# Substitutions in a nanobody directed at a DUF86 domain-containing protein

A surface that mixes hydrocarbon with charge poses a double problem: a binder must cover the nonpolar side chains without stranding charged groups away from water or a partner. The largely helical site considered here, on a DUF86 domain-containing protein from Bacteroidales, is such a surface.

Target sequence: MSYNKELAINILKQIEKAILLIQNRTLEIHSASDFLTNPDNVEKLDAACMQFIAIGESLKGLDKVTNKELLSTDSNIPWSRIMGLRDIIAHHYFDIDAEEIWWIIENELEPLLKAVQAFIHKLSL

Starting nanobody: QLQLVESGGGLVQAGGSMRLSCAASRNVILFDMGWHRQAPGKQRELVAKIELGIPKYADSVKGRFTISRDNTKNTVYLQMNSLKVEDTAVYYCAAEPYFTNKTYWGQGTQVTVSS

Backbone model:
């Protein structure tokens, strides 16, 4: 490894924390419409969008720290698409609704979490 | 769940134009959307996609085909101009989520270009 493993692990742990935070905040959400039942749940949509942006930006930083050598070893996750999320969310923020956010939470976060955790484990050996 | 329904295919003379539509059953703003095609006896190939908001095209269709999307209608279009017999294929709508490498496919629509 020709890069700083401790820095890479710290970035990975920040990403893991962001994913777990989204999952924990939405434990009682079971459908897109559940977000709209009260103001507290609506706030979870905005928080999830911010965490998606943070994850994408942190992955860009991880690629820089690892000289693009770490993320490329897992082809099951579309890393470049996730890194592009900030611009998509910024340009379409008012068109992104509870269905879009819930789709990611329900179908897409767990594979990402497992991939991040596998990298933390690999680098910690 | 996500369902994609293509429409607009059919028979067209070479040199003609045709527009395909793909209606999604839900909001797809956070998906990369695209069109693929499969001619008889050939592998399915990318025709056009909107990747992170940027249209991209196969070399064989550049300048003739235009991909676009209308997010208010959850619909993706493929405008096909100057059609050639070689464009004859089943055309499939594709949706790719941002966080997983998974492709959701429509059932396809036949495009037949006659000489």
């Amino acid at each position: 490894m020709s890069y700083n493993k401790e820095l890479a692990i710290n970035i990975l742990k920040q990403i893991e924390k962001a994913i777990l935070l989204i999952q924990n905040r939405t434990l009682e959400i079971h459908s897109a419409s559940d977000f709209l039942t009260n103001p507290d749940n609506v706030e979870k949509l905005d928080a999830a969008c911010m965490q998606f942006i943070a994850i994408g930006e942190s992955l860009k930083g991880l690629d820089k720290v690892t000289n693009k050598e770490l993320l490329s070893t897992d082809s099951n996750i579309p890393w470049s698409r996730i890194m592009g999320l900030r611009d998509i969310i910024a340009h379409h923020y008012f068109d992104i609704d509870a269905e879009e956010i819930w789709w990611i939470i329900e179908n897409e976060l767990e594979p990402l979490l497992k991939a991040v955790q596998a990298f933390i484990h690999k680098l910690s050996l | 769940q996500l369902q994609l329904v293509e429409s607009g295919g059919g028979l067209v003379q070479a040199g003609g134009s045709m527009r395909l539509s793909c209606a999604a059953s839900r909001n797809v703003i956070l998906f990369d959307m695209g069109w693929h095609r499969q001619a008889p006896g050939k592998q399915r190939e990318l025709v056009a996609k909107i990747e992170l908001g940027i249209p991209k095209y196969a070399d064989s269709v550049k300048g003739r085909f235009t991909i676009s999307r209308d997010n208010t209608k959850n619909t993706v279009y493929l405008q096909m101009n100057s059609l050639k017999v070689e464009d004859t294929a089943v055309y499939y709508c594709a949706a790719e989520p941002y966080f997983t490498n998974k492709t959701y496919w429509g059932q396809g629509t036949q495009v037949t270009v006659s000489s």

All structures are computed, and every statement about binding is a prediction from a modelled interface, not a measurement. Numbering is sequential along each chain and follows no antibody scheme. Each round applies script-chosen substitutions to the incumbent, the best design so far.

## Round 1: F31L + F99L

F31L + F99L ranks far lower than the starting design. In the incumbent, Phe31 of CDR1 rests against target Trp103, while Phe99 of CDR3 sits in a pocket lined by target Phe52, Ile82, Leu85, Ile104, Leu109 and Leu112. The variant has no reliable pose. Leucine may underfill that pocket, although the two substitutions cannot be separated.

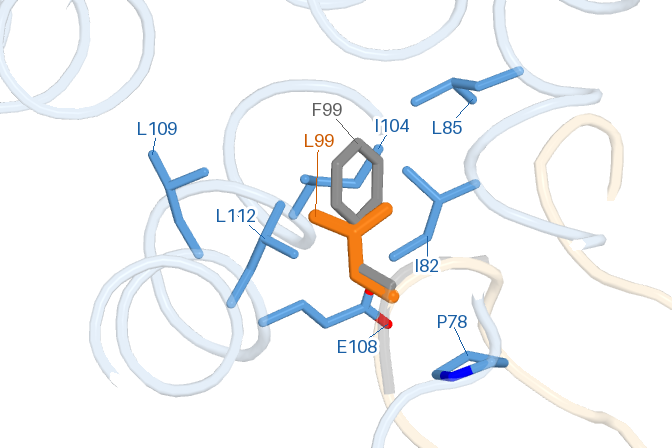
F99L beside target Ile82, Leu85 and Ile104, with the old side chain gray, the new one orange and target residues blue. Throughout, dashed lines are the polar contacts of just the one model drawn; the text counts only contacts that most of the models share.

## Round 2: N101T

N101T is predicted to weaken binding. Asn101 in CDR3 hydrogen-bonds to target Arg81 and the backbone of target Ser75, and lies against target Asn76 and Pro78. Threonine branches close to the main chain and may fit this loop poorly, but the variant's placement is too uncertain to confirm that.

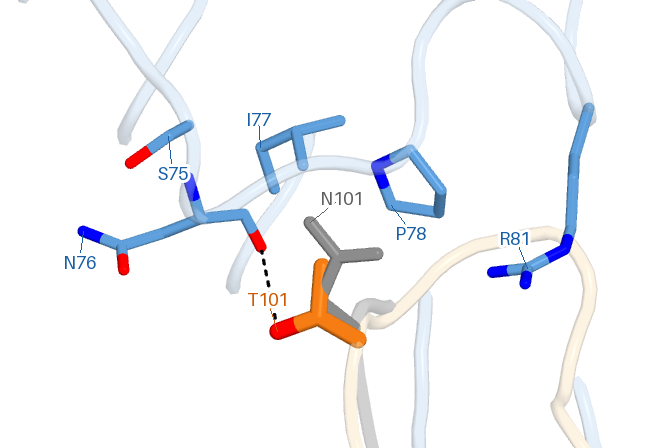
N101T near target Ser75, Asn76, Pro78 and Arg81.

## Round 3: F99W

With F99W, the design ranks far lower. No dependable pose replaces the one in which binder Phe99 occupies the hydrophobic pocket. Since tryptophan is also aromatic, the likely difficulty is the size or shape of its fused rings.

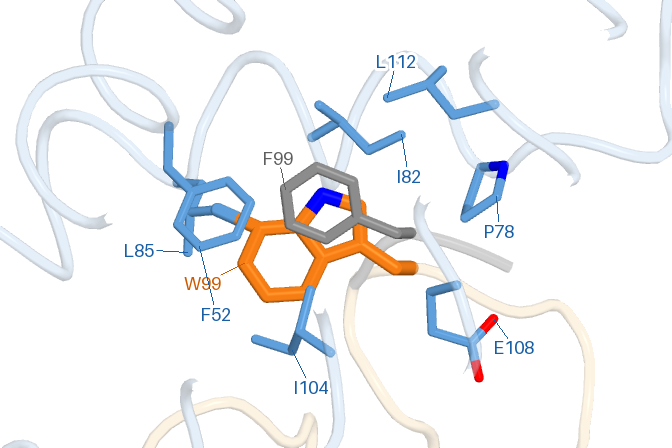
F99W among target Phe52, Ile82, Leu85 and Leu112.

## Round 4: D32Q + F99Y

D32Q + F99Y is predicted to weaken binding greatly, and the variant cannot be placed with confidence. Glutamine removes a CDR1 negative charge beside target Arg81, while tyrosine would bring a hydroxyl into the nonpolar pocket around binder Phe99. Either could be costly.

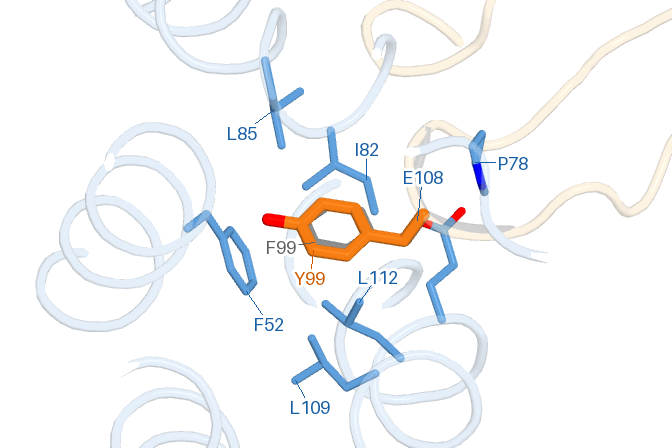
F99Y among target Phe52, Ile82, Leu109 and Leu112.

## Round 5: N27D

N27D ranks lower, leaving the starting design as the incumbent. Asn27 in CDR1 hydrogen-bonds to target Asp97 and the backbone of target Asp95. Aspartate loses those bonds and sets a negative charge near target Asp97, Glu99 and Glu100, so repulsion probably adds to the loss of a donor.

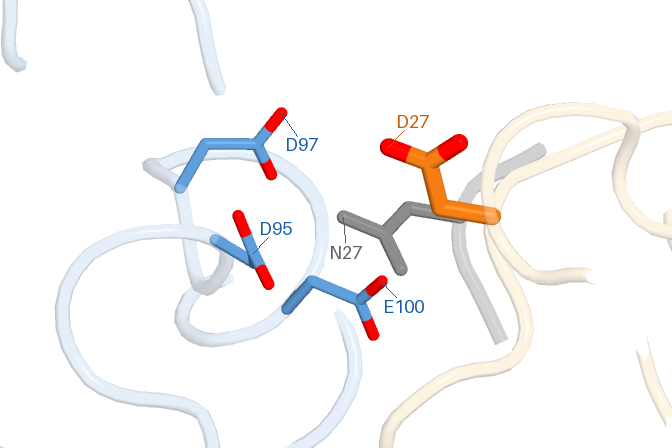
N27D beside target Asp95, Asp97 and Glu100.

## Round 6: F31Y

F31Y is predicted to strengthen binding and is carried forward. Binder Phe31 leans on target Trp103, whereas tyrosine only grazes that residue and target Glu100. Binder Ile29 and Leu30 gain contact with target Ile96 and Ile88, respectively. Meanwhile, binder Leu2 leaves target Trp103, and binder Arg26 loses its polar links to target Glu99 and Glu100. These exchanges do not clearly explain the gain.

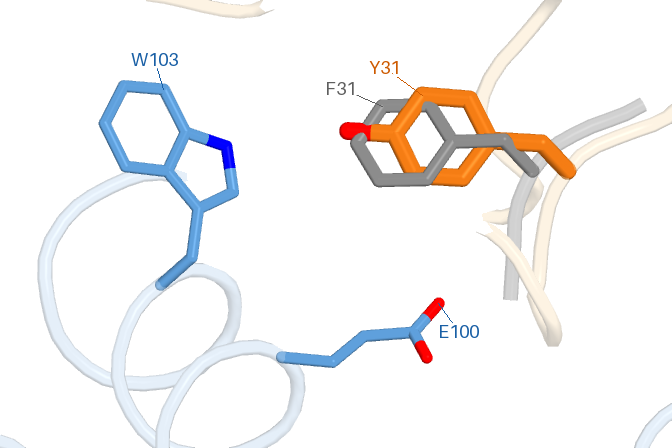
F31Y next to target Glu100 and Trp103.

## Round 7: V28K + D32E

V28K + D32E ranks higher and becomes the incumbent. Binder Asp32, by now only brushing target Arg81, gives way to a longer glutamate that forms a salt bridge with it. Binder position 28 stays peripheral: valine skims target Glu100, and lysine skims target Glu99 and Trp103.

The pose also shifts, bringing binder Leu30 and Tyr31 against target Trp103 and drawing binder Asn27 away from target Asp95 and Asp97. Glutamate's reach and lysine's charge near an acidic patch may both contribute.

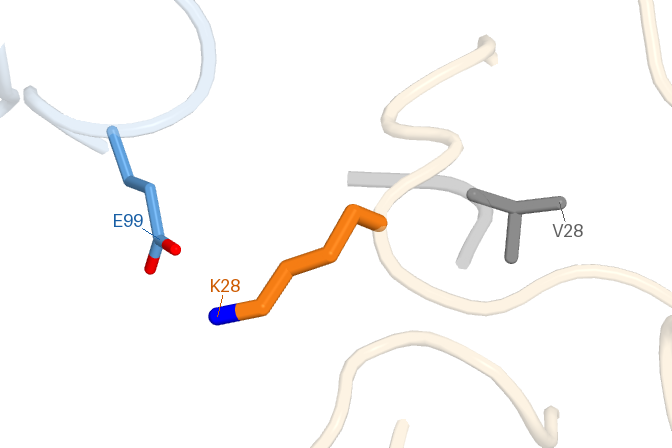
V28K near target Glu99, with the old binder superimposed on the new pose.

## Round 8: K28F

K28F is predicted to weaken binding sharply. Like the lysine, phenylalanine makes only glancing contact, here with target Glu100. The pose moves again: binder Asn27 returns to target Asp95 and Asp97, while binder Leu30 and Tyr31 leave target Trp103. A positive charge here may help hold the incumbent's arrangement.

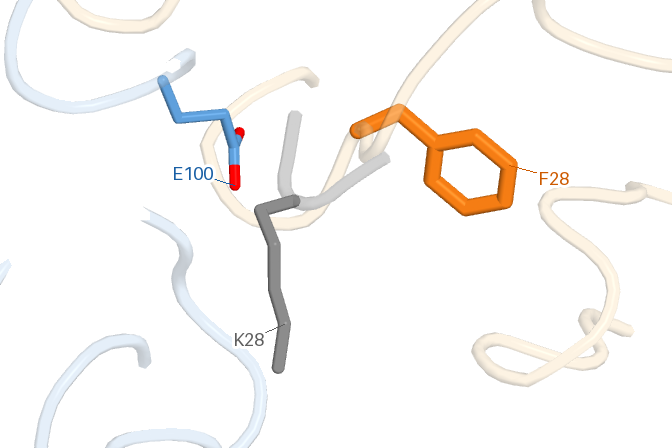
K28F near target Glu100, with the old binder superimposed on the new pose.

## Round 9: Y31F

Y31F leaves the ranking essentially unchanged, and the incumbent keeps Tyr31. Either ring lies against target Trp103, although the variant loses a hydrogen bond from the binder Thr100 backbone to target Arg81. The hydroxyl favored in round 6 seems dispensable in the shifted pose, suggesting that its value depends on context.

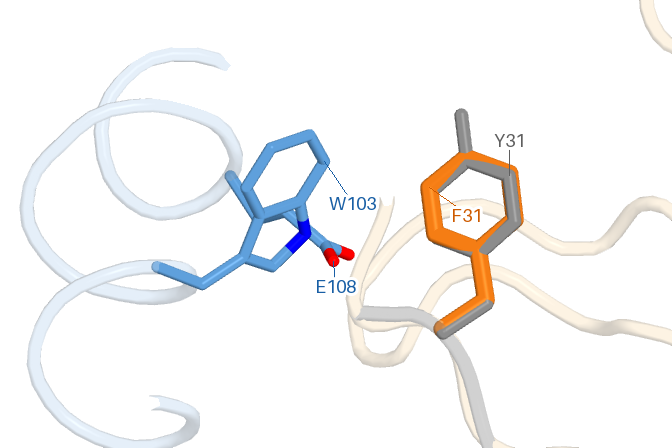
Y31F beside target Trp103 and Glu108.

## Round 10: E32G

E32G ranks far lower. Glycine removes the binder side chain that forms a salt bridge with target Arg81, and no trustworthy pose remains. This single substitution supports a role for that bridge, though added flexibility in CDR1 could also matter.

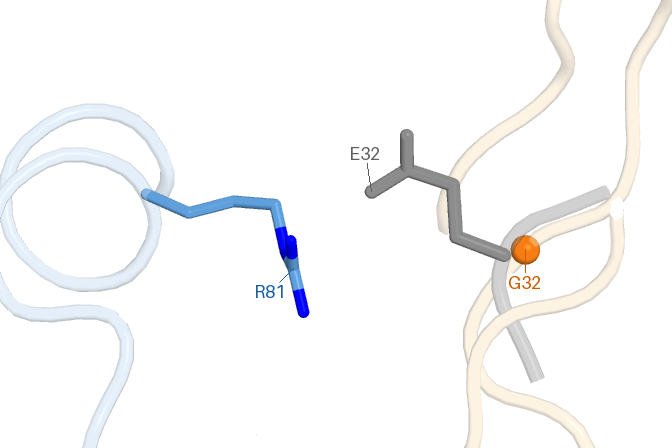
E32G beside target Arg81, with the variant overlaid on the earlier design's pose.

## Round 11: I29L + Y98K

For I29L + Y98K, predicted binding is much weaker. In the incumbent, Ile29 touches target Trp103, while Tyr98 of CDR3 covers target Leu85 and Ile104 and hydrogen-bonds to target Glu100. Lysine would replace that broad ring poorly, but the variant's pose is unresolved and the leucine may share responsibility.

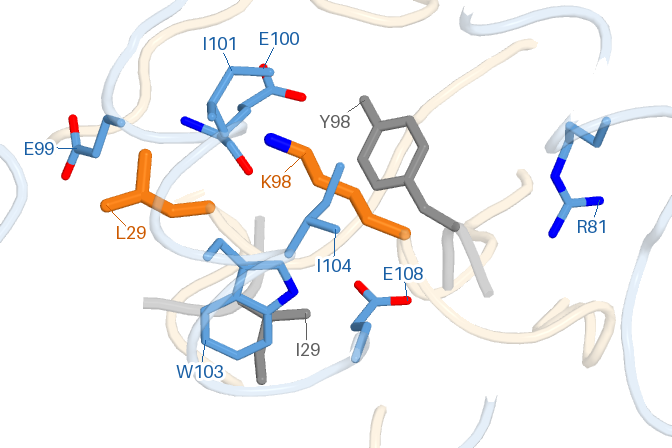
I29L + Y98K near target Glu100, Trp103 and Ile104, with the variant overlaid on the earlier design's pose.

## Round 12: E51H + N101M

E51H + N101M ranks far below the incumbent. Glu51 of CDR2 lies against target Ile88, and binder Asn101 hydrogen-bonds to the target backbone at Ser75 and Asn76. Methionine lacks a side-chain donor, and histidine changes both shape and charge. Without a reliable pose or separate variants, the cause stays open.

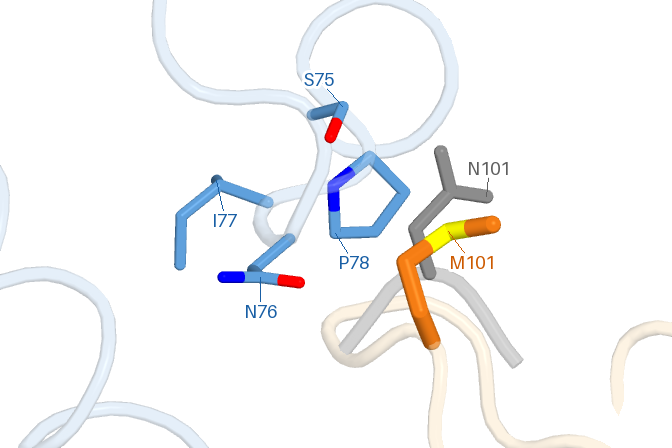
N101M alongside target Ser75, Asn76, Ile77 and Pro78.

## Round 13: P97S + N101S

P97S + N101S ranks about level with the incumbent and is not adopted. Binder Ser97 retains proline's backbone hydrogen bond to target Arg81 and adds a bond to target Glu108. Binder Ser101 bonds to the target backbone at Ser75 and Asn76 but loses contact with target Pro78. A small, unbranched donor appears tolerated here, at least in this pairing.

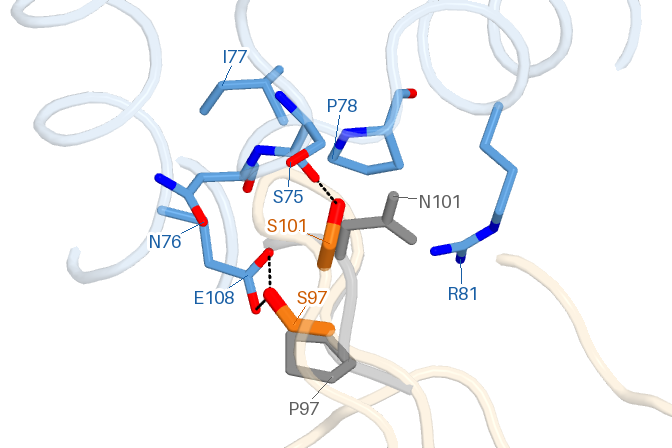
P97S + N101S with target Ser75, Asn76, Arg81 and Glu108.

## Round 14: E32D + Y98F

E32D + Y98F is predicted to weaken binding greatly. Binder Asp32 preserves the salt bridge to target Arg81 but sits near the like charge of target Glu100. Binder Phe98 keeps the ring contacts while losing the hydrogen bond to that same glutamate. In CDR2, Leu52 and Ile54 also lose contact with target Ile89 and Ile88, respectively. Repulsion, the missing hydroxyl or both could be responsible.

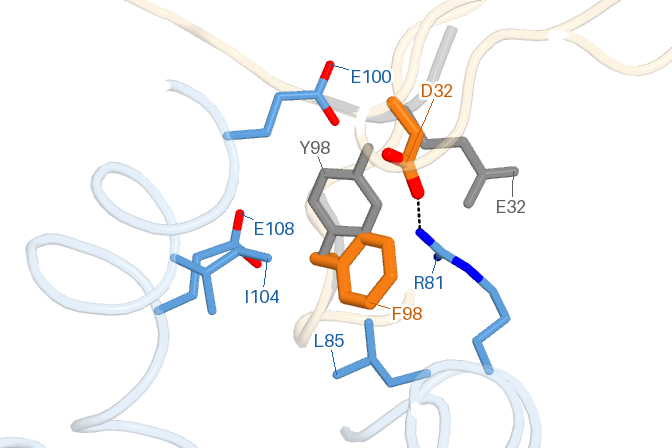
E32D + Y98F with target Arg81, Leu85, Glu100 and Ile104.

## Round 15: E96Q

E96Q ranks higher and is carried forward. Glu96 in CDR3 forms a salt bridge with target Arg81; glutamine gives up the bridge but stays in contact, and binder Tyr31 now reaches target Glu108. With binder Glu32 already paired to the arginine, another carboxylate may cost more to bury than it returns on this acidic surface.

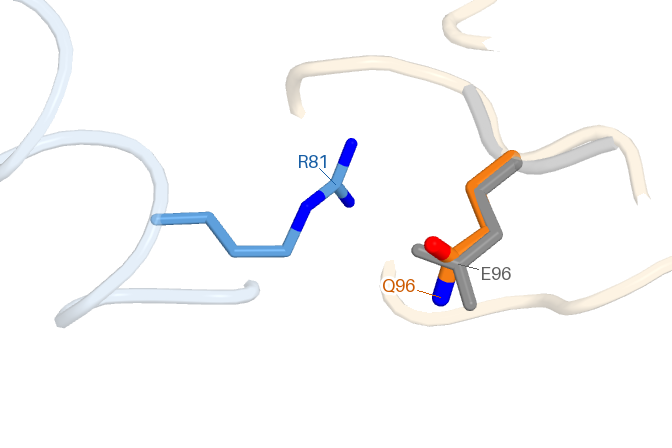
E96Q beside target Arg81.

## Round 16: Y98R

Y98R is predicted to weaken binding severely. Binder Tyr98 rests on target Leu85, Ile104 and Glu108 and hydrogen-bonds to target Glu100, whereas the arginine variant has no well-defined pose. Nearby acids apparently do not compensate for losing the ring, and target Arg81 may repel the new charge.

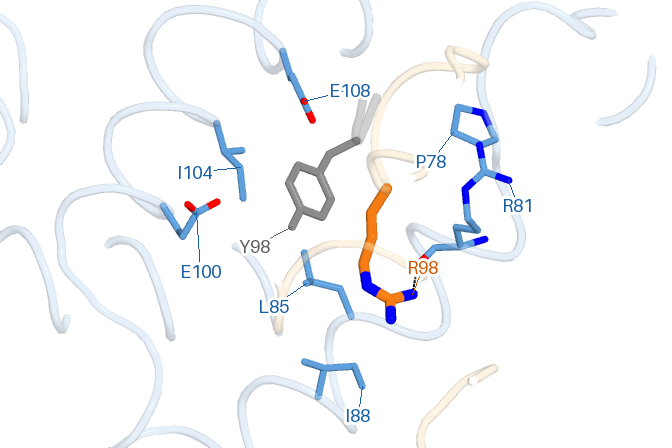
Y98R among target Arg81, Leu85, Glu100 and Ile104.

## V28K + F31Y + D32E + E96Q

The best design overall is the incumbent from round 15, which carries these four substitutions. It ranks far higher than the start, and its interface is predicted with confidence.

Final nanobody: QLQLVESGGGLVQAGGSMRLSCAASRNKILYEMGWHRQAPGKQRELVAKIELGIPKYADSVKGRFTISRDNTKNTVYLQMNSLKVEDTAVYYCAAQPYFTNKTYWGQGTQVTVSS

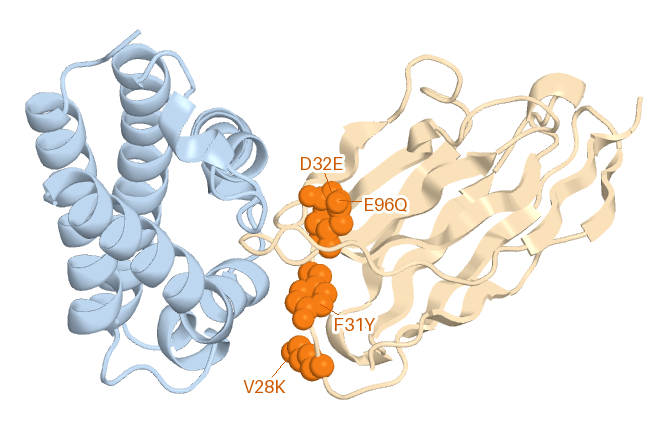
The whole final complex, with the target pale blue, the binder pale orange and side chains that differ from the start as orange spheres.

The predictions favor an aromatic core in CDR3: Phe99 in the target's hydrophobic pocket, and Tyr98 covering target Leu85 and Ile104 while bonding to target Glu100. Binder position 101 suits a small, unbranched donor, asparagine or possibly serine. Around this core, binder Ile29, Leu30 and an aromatic residue at 31 cover target Trp103. Binder Leu52 and Ile54 meet target Ile88, and framework Arg69 pairs with target Glu100, although those three binder positions are untested.

For charge, the predictions favor binder Glu32 opposite target Arg81, neutral glutamine at binder position 96, and binder Lys28, which forms a salt bridge with target Glu99 in the final model. On the binder, they argue against resizing Phe99, replacing Tyr98 with a cation, putting threonine at 101, removing the side chain at 32, or exchanging Lys28 for phenylalanine. They also disfavor adding negative charge at binder position 27, which faces the target's acidic patch in the starting pose.